Engineer: The target is dihydrofolate reductase, the enzyme that regenerates tetrahydrofolate. The site spans helices and loops that mix hydrophobic and basic side chains, and the binder is an 88-residue helical miniprotein.

Target sequence: MKPTNGWRFGKLRCSAILAAMNQTPLPLAMIAALAQNRVIGLDNRMPWHLPADLKHFKAMTLGKPIIMGRKTWDSLGRPLPGRLNLVVSRQADLQLDGAETFTDLDAALVRAEQWAREQGVDELMLIGGAQLYAQALGQAQRLYLTRIDAAPEGDAFFPAFDEAEWQCVESQPHPAEGEAPAYRFETWQKQR

Starting binder: MSSKELEEVAKKLVEEALKHLDTEEGREILMRVQIVQVFADEMSAETAKIYIKYLKLAAKSAEKKGEKKLAILTRRLVRALEEFVASQ

Predicted structure:
């Protein structure tokens, strides 16, 4: 780290004071792949296999803290490399190789924000599952959605959100190829 | 195992795992190999060791169920990851 030329009058540098006084929480984003009927899963698995979505997921989560429920942790490679993995579970004393565990979402968010600020990262990422998406939707500022042109049977769903409160600021369609369905990557921002 | 050989084994393993999505080990293998393919540049030795542990268990389960090609390809991926760990 190079020395700063910030203010040296008084006990603290101006830049350090402003950082400590930051009263606006870092934005929380949610990232999900969902079908036309909002299905995100069936029996703890995704009902589609779309390699381009995993590459998109990698790009969107790069270097960020990622927050997930235990079922999502169990369905992934455990842990996802290069990211701070935070797992929310009601089980006390849970220890997971490669993750930090929390008994509620708010505790995980506090830890995620602390880590993000230390790393200079400006966004926290919630990556699932359905219960956490529903719990966090009201405080999320951005949605990264993969809309899959299919309507499979499922038992886990992304929550419905009020489009009057959100604006789609980016949409990138991708046509069906072979047996893979059409899909699109969307970015939504909270208007309020 | 070379980087090219790793990519070839991973591709074959994905193709084989897709035939076994009705089993827990098939789904687990598919997710892990896809993460290895996509996140290879961010893989640490510590993370690779975790993947090795669970891929070995999945290969053993596949073998017990008579899914021989799946087990063989999964063990090839394990060897590639072990070589990566040893090189760190």
């Amino acid at each position: 780290m190079k020395p700063t030329n910030g203010w040296r009058f008084g006990k603290l540098r101006c830049s350090a004071i402003l950082a400590a006084m930051n009263q606006t929480p870092l934005p929380l984003a949610m990232i999900a792949a969902l079908a036309q009927n909002r299905v995100i899963g069936l029996d703890n698995r995704m009902p589609w296999h779309l390699p381009a979505d995993l590459k998109h997921f990698k790009a969107m989560t790069l270097g960020k803290p990622i927050i997930m429920g235990r079922k999502t942790w169990d369905s992934l490679g455990r842990p996802l490399p290069g990211r701070l993995n935070l797992v929310v579970s009601r089980q006390a004393d849970l220890q997971l190789d490669g993750a930090e565990t929390f008994t509620d979402l708010d505790a995980a968010l506090v830890r995620a924000e602390q880590w993000a600020r230390e790393q200079g990262v400006d966004e926290l990422m919630l990556i699932g599952g359905a219960q956490l998406y529903a719990q966090a939707l009201g405080q999320a500022q951005r949605l990264y959605l993969t809309r899959i042109d299919a309507a499979p049977e499922g038992d886990a769903f992304f929550p419905a959100f009020d489009e009057a409160e959100w604006q789609c600021v980016e949409s990138q369609p991708h046509p069906a190829e072979g047996e893979a369905p059409a899909y699109r990557f969307e970015t939504w921002q909270k208007q309020r | 195992m070379s980087s090219k050989e790793l990519e070839e084994v991973a591709k074959k393993l994905v193709e084989e795992a897709l035939k076994h999505l009705d089993t827990e080990e098939g789904r687990e293998i598919l997710m892990r190999v896809q993460i290895v393919q996509v996140f290879a540049d961010e893989m640490s030795a510590e993370t690779a060791k975790i993947y090795i542990k669970y891929l070995k268990l999945a290969a053993k389960s596949a073998e017990k169920k008579g899914e021989k090609k799946l087990a063989i390809l999964t063990r090839r991926l394990v060897r590639a990851l072990e070589e990566f760990v040893a090189s760190q």

Analyst: All structures and binding effects here are computed from modelled interfaces, not measured.

Engineer: Take L21A/L30F. Binder loop residue L21 rests on target H49 and makes a backbone hydrogen bond to target R45, while L30 in helix 2 grazes that histidine. Is this variant going to bind worse?

Analyst: No, it is predicted to bind better and becomes the working design. A21 has no stable contact here and F30 still only grazes H49, so the contacts don't explain the gain.

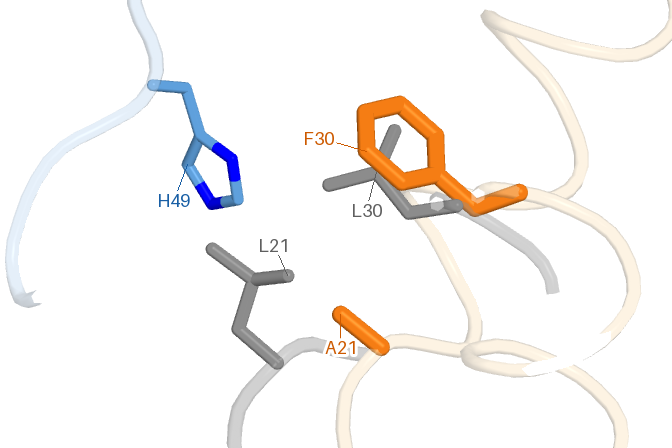
L21A/L30F near target H49, with old side chains gray, new ones orange and target residues blue. Dashes in these pictures mark polar contacts in a single prediction; the text goes by what most predictions agree on, which may be fewer bonds.

Engineer: In F39D/Y54Q, F39 on helix 2 starts among target L54, F57, K58, P81 and R83. Binder Y54 on helix 3 touches target R78 and hydrogen-bonds to target D97. Does this bind less well than the working design?

Analyst: Yes, far less well in the prediction, with no reliable placement. Burying a carboxylate in a largely hydrophobic pocket is probably costly, though Y54Q may contribute.

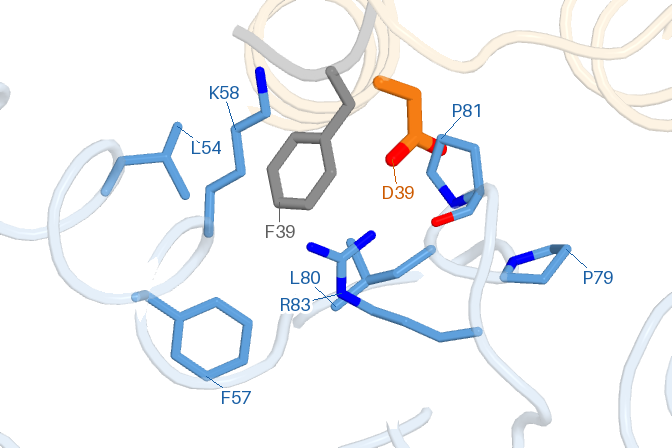
F39D overlaid on the earlier pose, among target L54, F57, K58, P81 and R83.

Engineer: Rate V38E/F39L as positive, negative or null for affinity. F39 fills that pocket, and V38 lies against target L54, K55 and K58, with a backbone hydrogen bond to the last.

Analyst: Strongly negative, by prediction, and no clear pose emerges. Glutamate may suit the nonpolar contact poorly, and leucine may underfill the pocket.

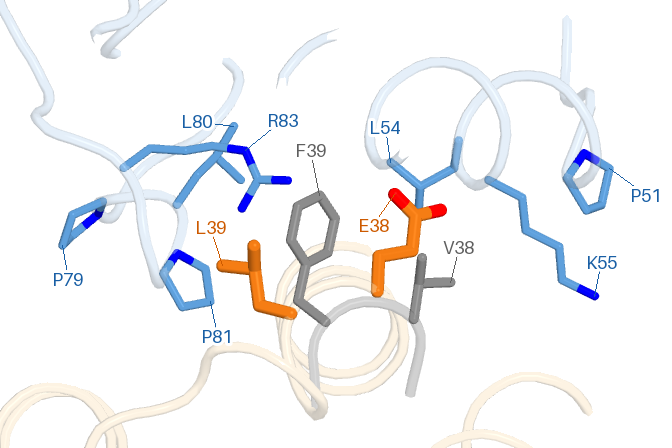
V38E/F39L overlaid on the earlier pose, near target L54, K55 and P81.

Engineer: Predict how M31F/E42P/I50M affects complex formation. M31 brushes target S75 and L76. E42 touches target K58 and L62 and pairs with R83, and I50 meets target P79 and D97.

Analyst: It is predicted to be heavily disfavoured, without a dependable pose. Proline removes a salt bridge and could distort the end of helix 2, but its effect isn't isolated.

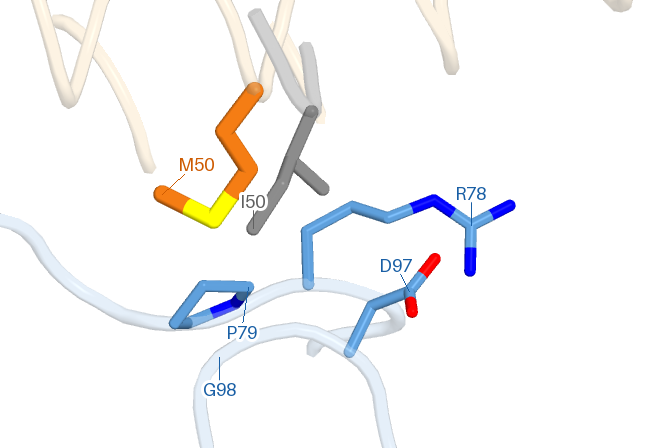
I50M overlaid on the earlier pose, near target P79 and D97.

Engineer: With Q34L/T47I, Q34 on helix 2 initially skims target L54, and T47 on helix 3 touches target P81. Will binding be worse?

Analyst: Yes, predicted binding is far worse, and the placement is uncertain. Isoleucine might crowd the target loop, though either mutation could be responsible.

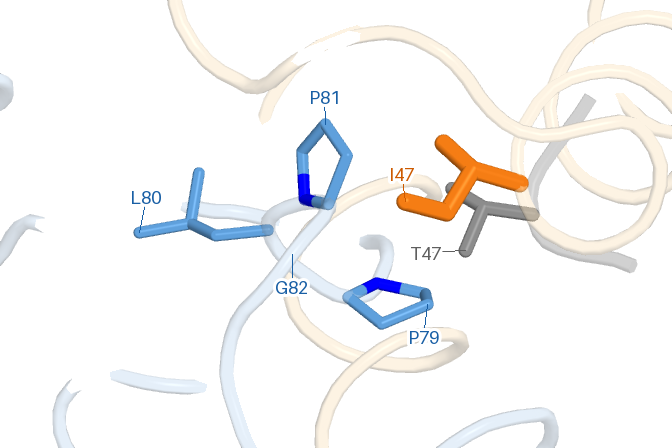
T47I overlaid on the earlier pose, beside target P79 through G82.

Engineer: R32F/F39W changes the pocket phenylalanine and R32 on helix 2, which hydrogen-bonds to the target's L76 backbone and lies against its like-charged R78. Does it bind less well?

Analyst: Yes, much less well as modelled. F32 touches R78 without that hydrogen bond, while W39 keeps the pocket contacts and adds target L80. The lost bond or the bulkier ring may outweigh the added contact.

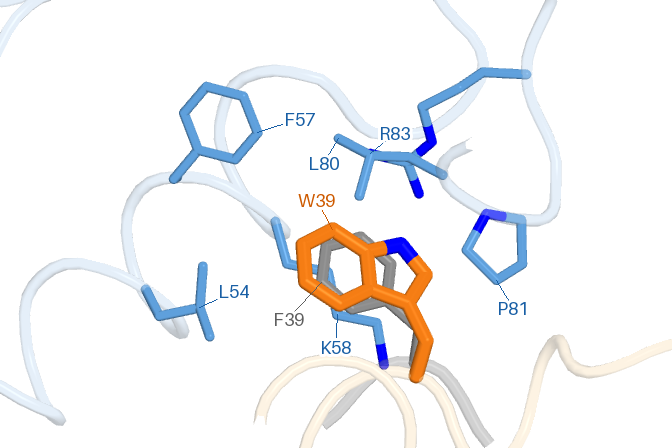
F39W among target L54, F57, K58, L80, P81 and R83.

Engineer: Rate F39M/E42Y for affinity. It replaces the pocket ring and the glutamate paired with target R83.

Analyst: The prediction is strongly negative, with no convincing pose. Losing both a rigid ring and a salt bridge plausibly loosens this part of the interface.

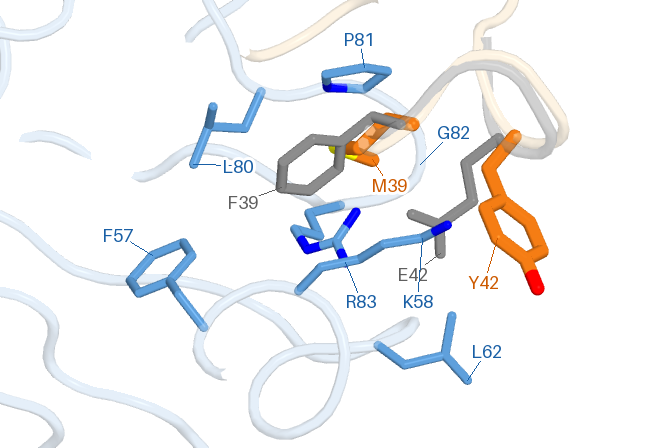
F39M/E42Y overlaid on the earlier pose, near target F57, K58, L62 and R83.

Engineer: Predict the outcome of I35K/M43R. I35 on helix 2 contacts target L80 and P81, and binder loop residue M43 touches the same proline.

Analyst: Complex formation is predicted to be strongly disfavoured, with no settled arrangement. Both mutations put positive charge on a nonpolar patch flanked by arginines, a likely mismatch.

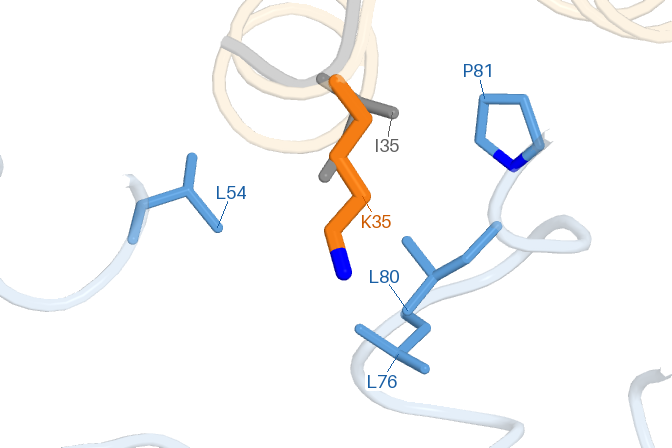
I35K overlaid on the earlier pose, near target L54, L76, L80 and P81.

Engineer: Consider E28Q/M43F/A80L. E28 on helix 2 forms a salt bridge with target R78, M43 touches target P81, and A80 on helix 4 has no lasting target contact. Is it going to bind worse?

Analyst: No, better in the prediction, and it becomes the working design. F43 rests on P81, Q28 loses the bridge, and binder L80 stays off the target. Binder Q34 gains a hydrogen bond to target H49, while R32 loses its bond to target L76 and its packing against R78. Aromatic rings pair well with proline, so F43 may help, but the mutations aren't separated.

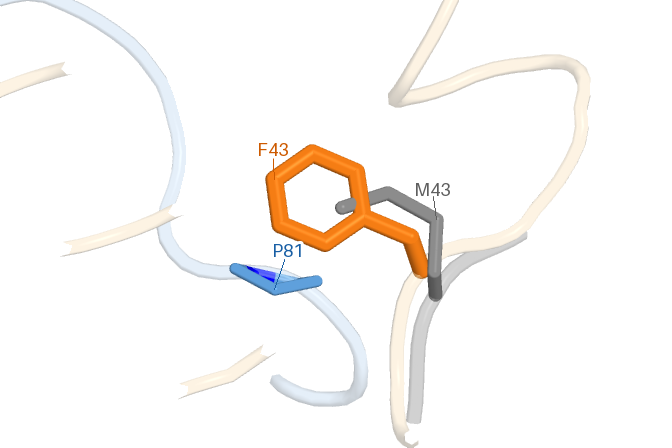
M43F beside target P81.

Engineer: Q28E/V33A changes two helix 2 residues that lack stable target contacts. Does it bind less well?

Analyst: No, it is expected to bind better and is carried forward as the working design. E28 regains the salt bridge to target R78, a plausible benefit, although A33, still off the interface, could matter indirectly. Binder M31 and I35 gain contacts with target S75 and G77 respectively, and R32 bonds to the R78 backbone, while Q34 loses its hydrogen bond.

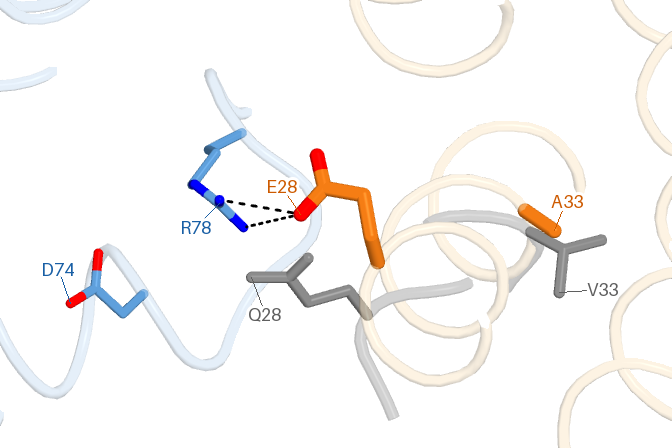
Q28E/V33A with target D74 and R78.

Engineer: Rate M31T/E42Y. M31 now sits against target S75 and L76, and E42 touches target K58, L62 and P81 while pairing with R83.

Analyst: Strongly negative for predicted affinity. T31 keeps only L76, and Y42 only K58 and L62. The R83 salt bridge disappears, as does one between binder D41 and target K58, so weaker charge pairing and thinner packing may both matter.

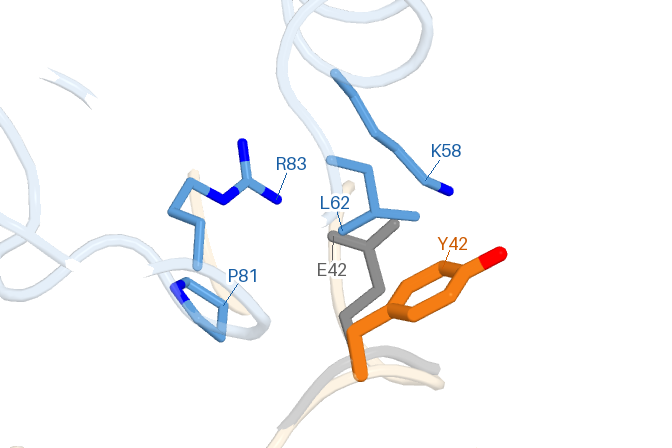
E42Y near target K58, L62, P81 and R83.

Engineer: Predict the effect of M31L/R32I. M31 has those same contacts, and R32 hydrogen-bonds to the backbone of target R78 despite their like charges.

Analyst: Complex formation is predicted to be disfavoured. L31 only skims S75 and L76, and I32 touches R78 without the bond. Binder Y51 also loses hydrogen bonds to the target's G77 and R78 backbone. Relieving repulsion apparently doesn't repay these losses.

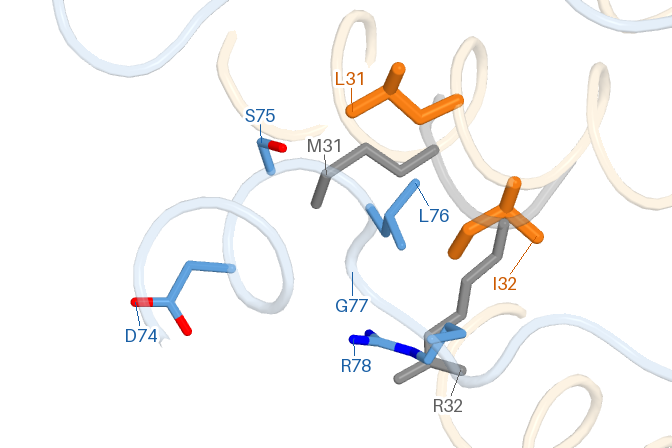
M31L/R32I along target D74 through R78.

Engineer: In F43I/K53R, F43 starts on target P81, and K53 on helix 3 pairs with target D97. Will this bind worse?

Analyst: Yes, far worse as computed. Both contacts survive, so they don't readily explain the size of the drop. Binder I35 and E42 lose touch with target G77 and P81 respectively, perhaps reflecting a shifted fit.

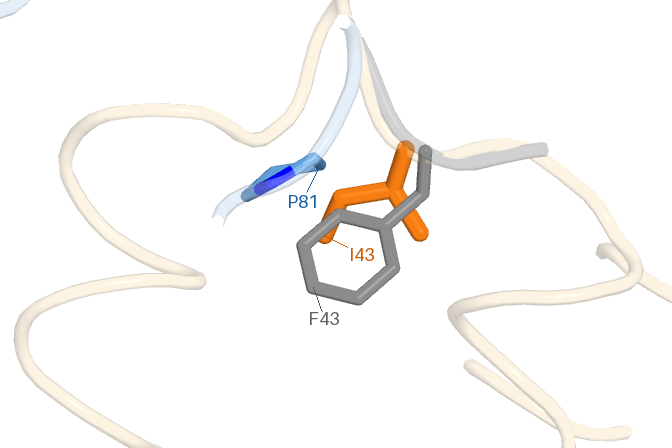
F43I beside target P81.

Engineer: V38E/F39E replaces the neighbours that share target L54 and K58. Does it bind less well than the working design?

Analyst: Yes, predicted binding falls sharply, and no trustworthy pose remains. Despite the basic residues nearby, this patch seems to need nonpolar side chains.

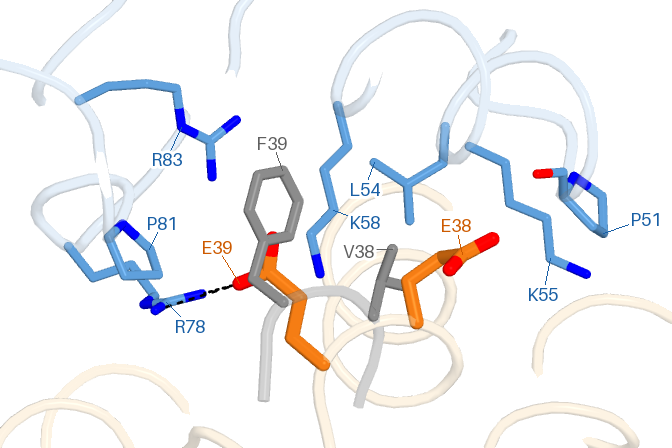
V38E/F39E near target L54, K55, K58, P81 and R83.

Engineer: Rate R32D/Y51Q. R32 bonds to the target's R78 backbone, and Y51 on helix 3 lies along target G77, R78 and P79, hydrogen-bonding to their backbone.

Analyst: Strongly negative is the prediction. D32 gains a salt bridge to R78, but Q51 merely touches that arginine, and binder I35 loses target G77 and P81. The new charge pair probably cannot replace the lost backbone bonds and packing.

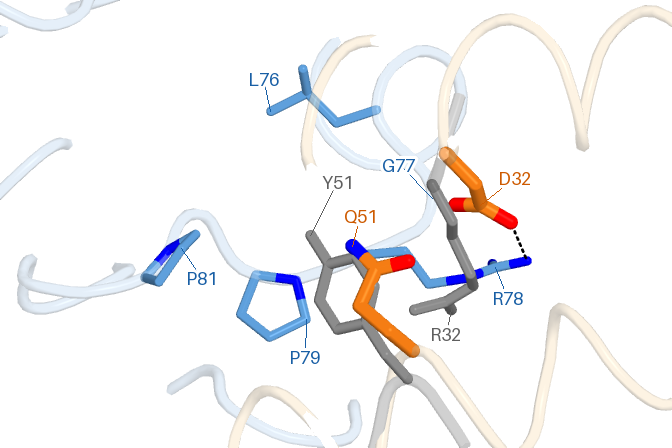
R32D/Y51Q near target G77, R78 and P79.

Engineer: Predict the outcome of R27D/R32N/D41Q, all on helix 2. R27 lies against like-charged target R45, R32 holds the target's R78 backbone, and D41 pairs with target K58.

Analyst: Complex formation is predicted to be greatly disfavoured, with no reliable pose. Giving up the R32 and D41 interactions may cost more than removing repulsion gains.

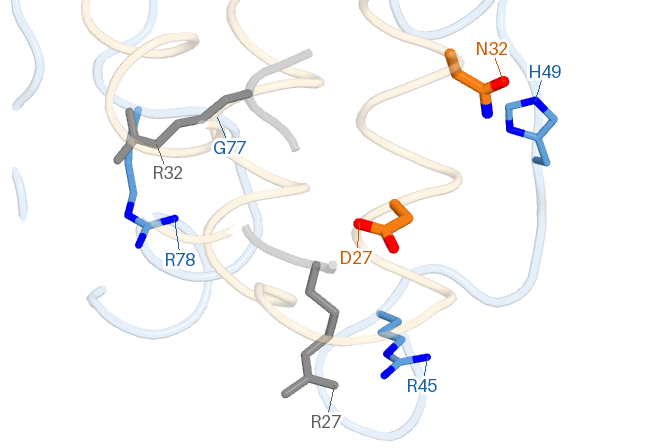
R27D/R32N overlaid on the earlier pose, near target R45, H49, G77 and R78.

Engineer: Which design ranks highest overall?

Analyst: The one carrying L21A/L30F/V33A/M43F/A80L, with E28 restored. It is predicted to bind far better than the start, with a confidently modelled interface.

Its sequence: MSSKELEEVAKKLVEEALKHADTEEGREIFMRAQIVQVFADEFSAETAKIYIKYLKLAAKSAEKKGEKKLAILTRRLVRLLEEFVASQ

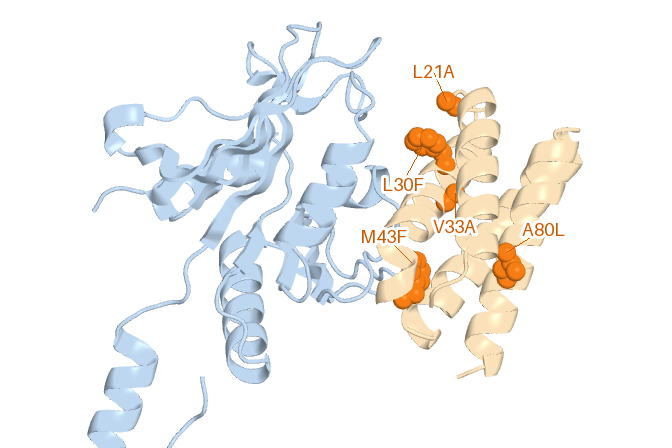
The whole complex, with the target pale blue, the binder pale orange and side chains that differ from the start as orange spheres.

Engineer: What does this target want from a binder?

Analyst: The predictions favour a hydrophobic centre, with binder I35, V38 and F39 against the surface around target L54, F57 and P81, and an aromatic ring at binder position 43 on that proline. They favour M31, R32 and Y51 along target S75 to P79, with methionine packing and the other two bonding to backbone. Around the edge, binder E28, D41, E42 and K53 pair with target R78, K58, R83 and D97 respectively.

Because the mutations come in groups, individual preferences remain inferences. Still, the predictions argue against charging the centre, resizing F39, putting proline in helix 2, or sacrificing backbone hydrogen bonds just to remove a like-charge pair.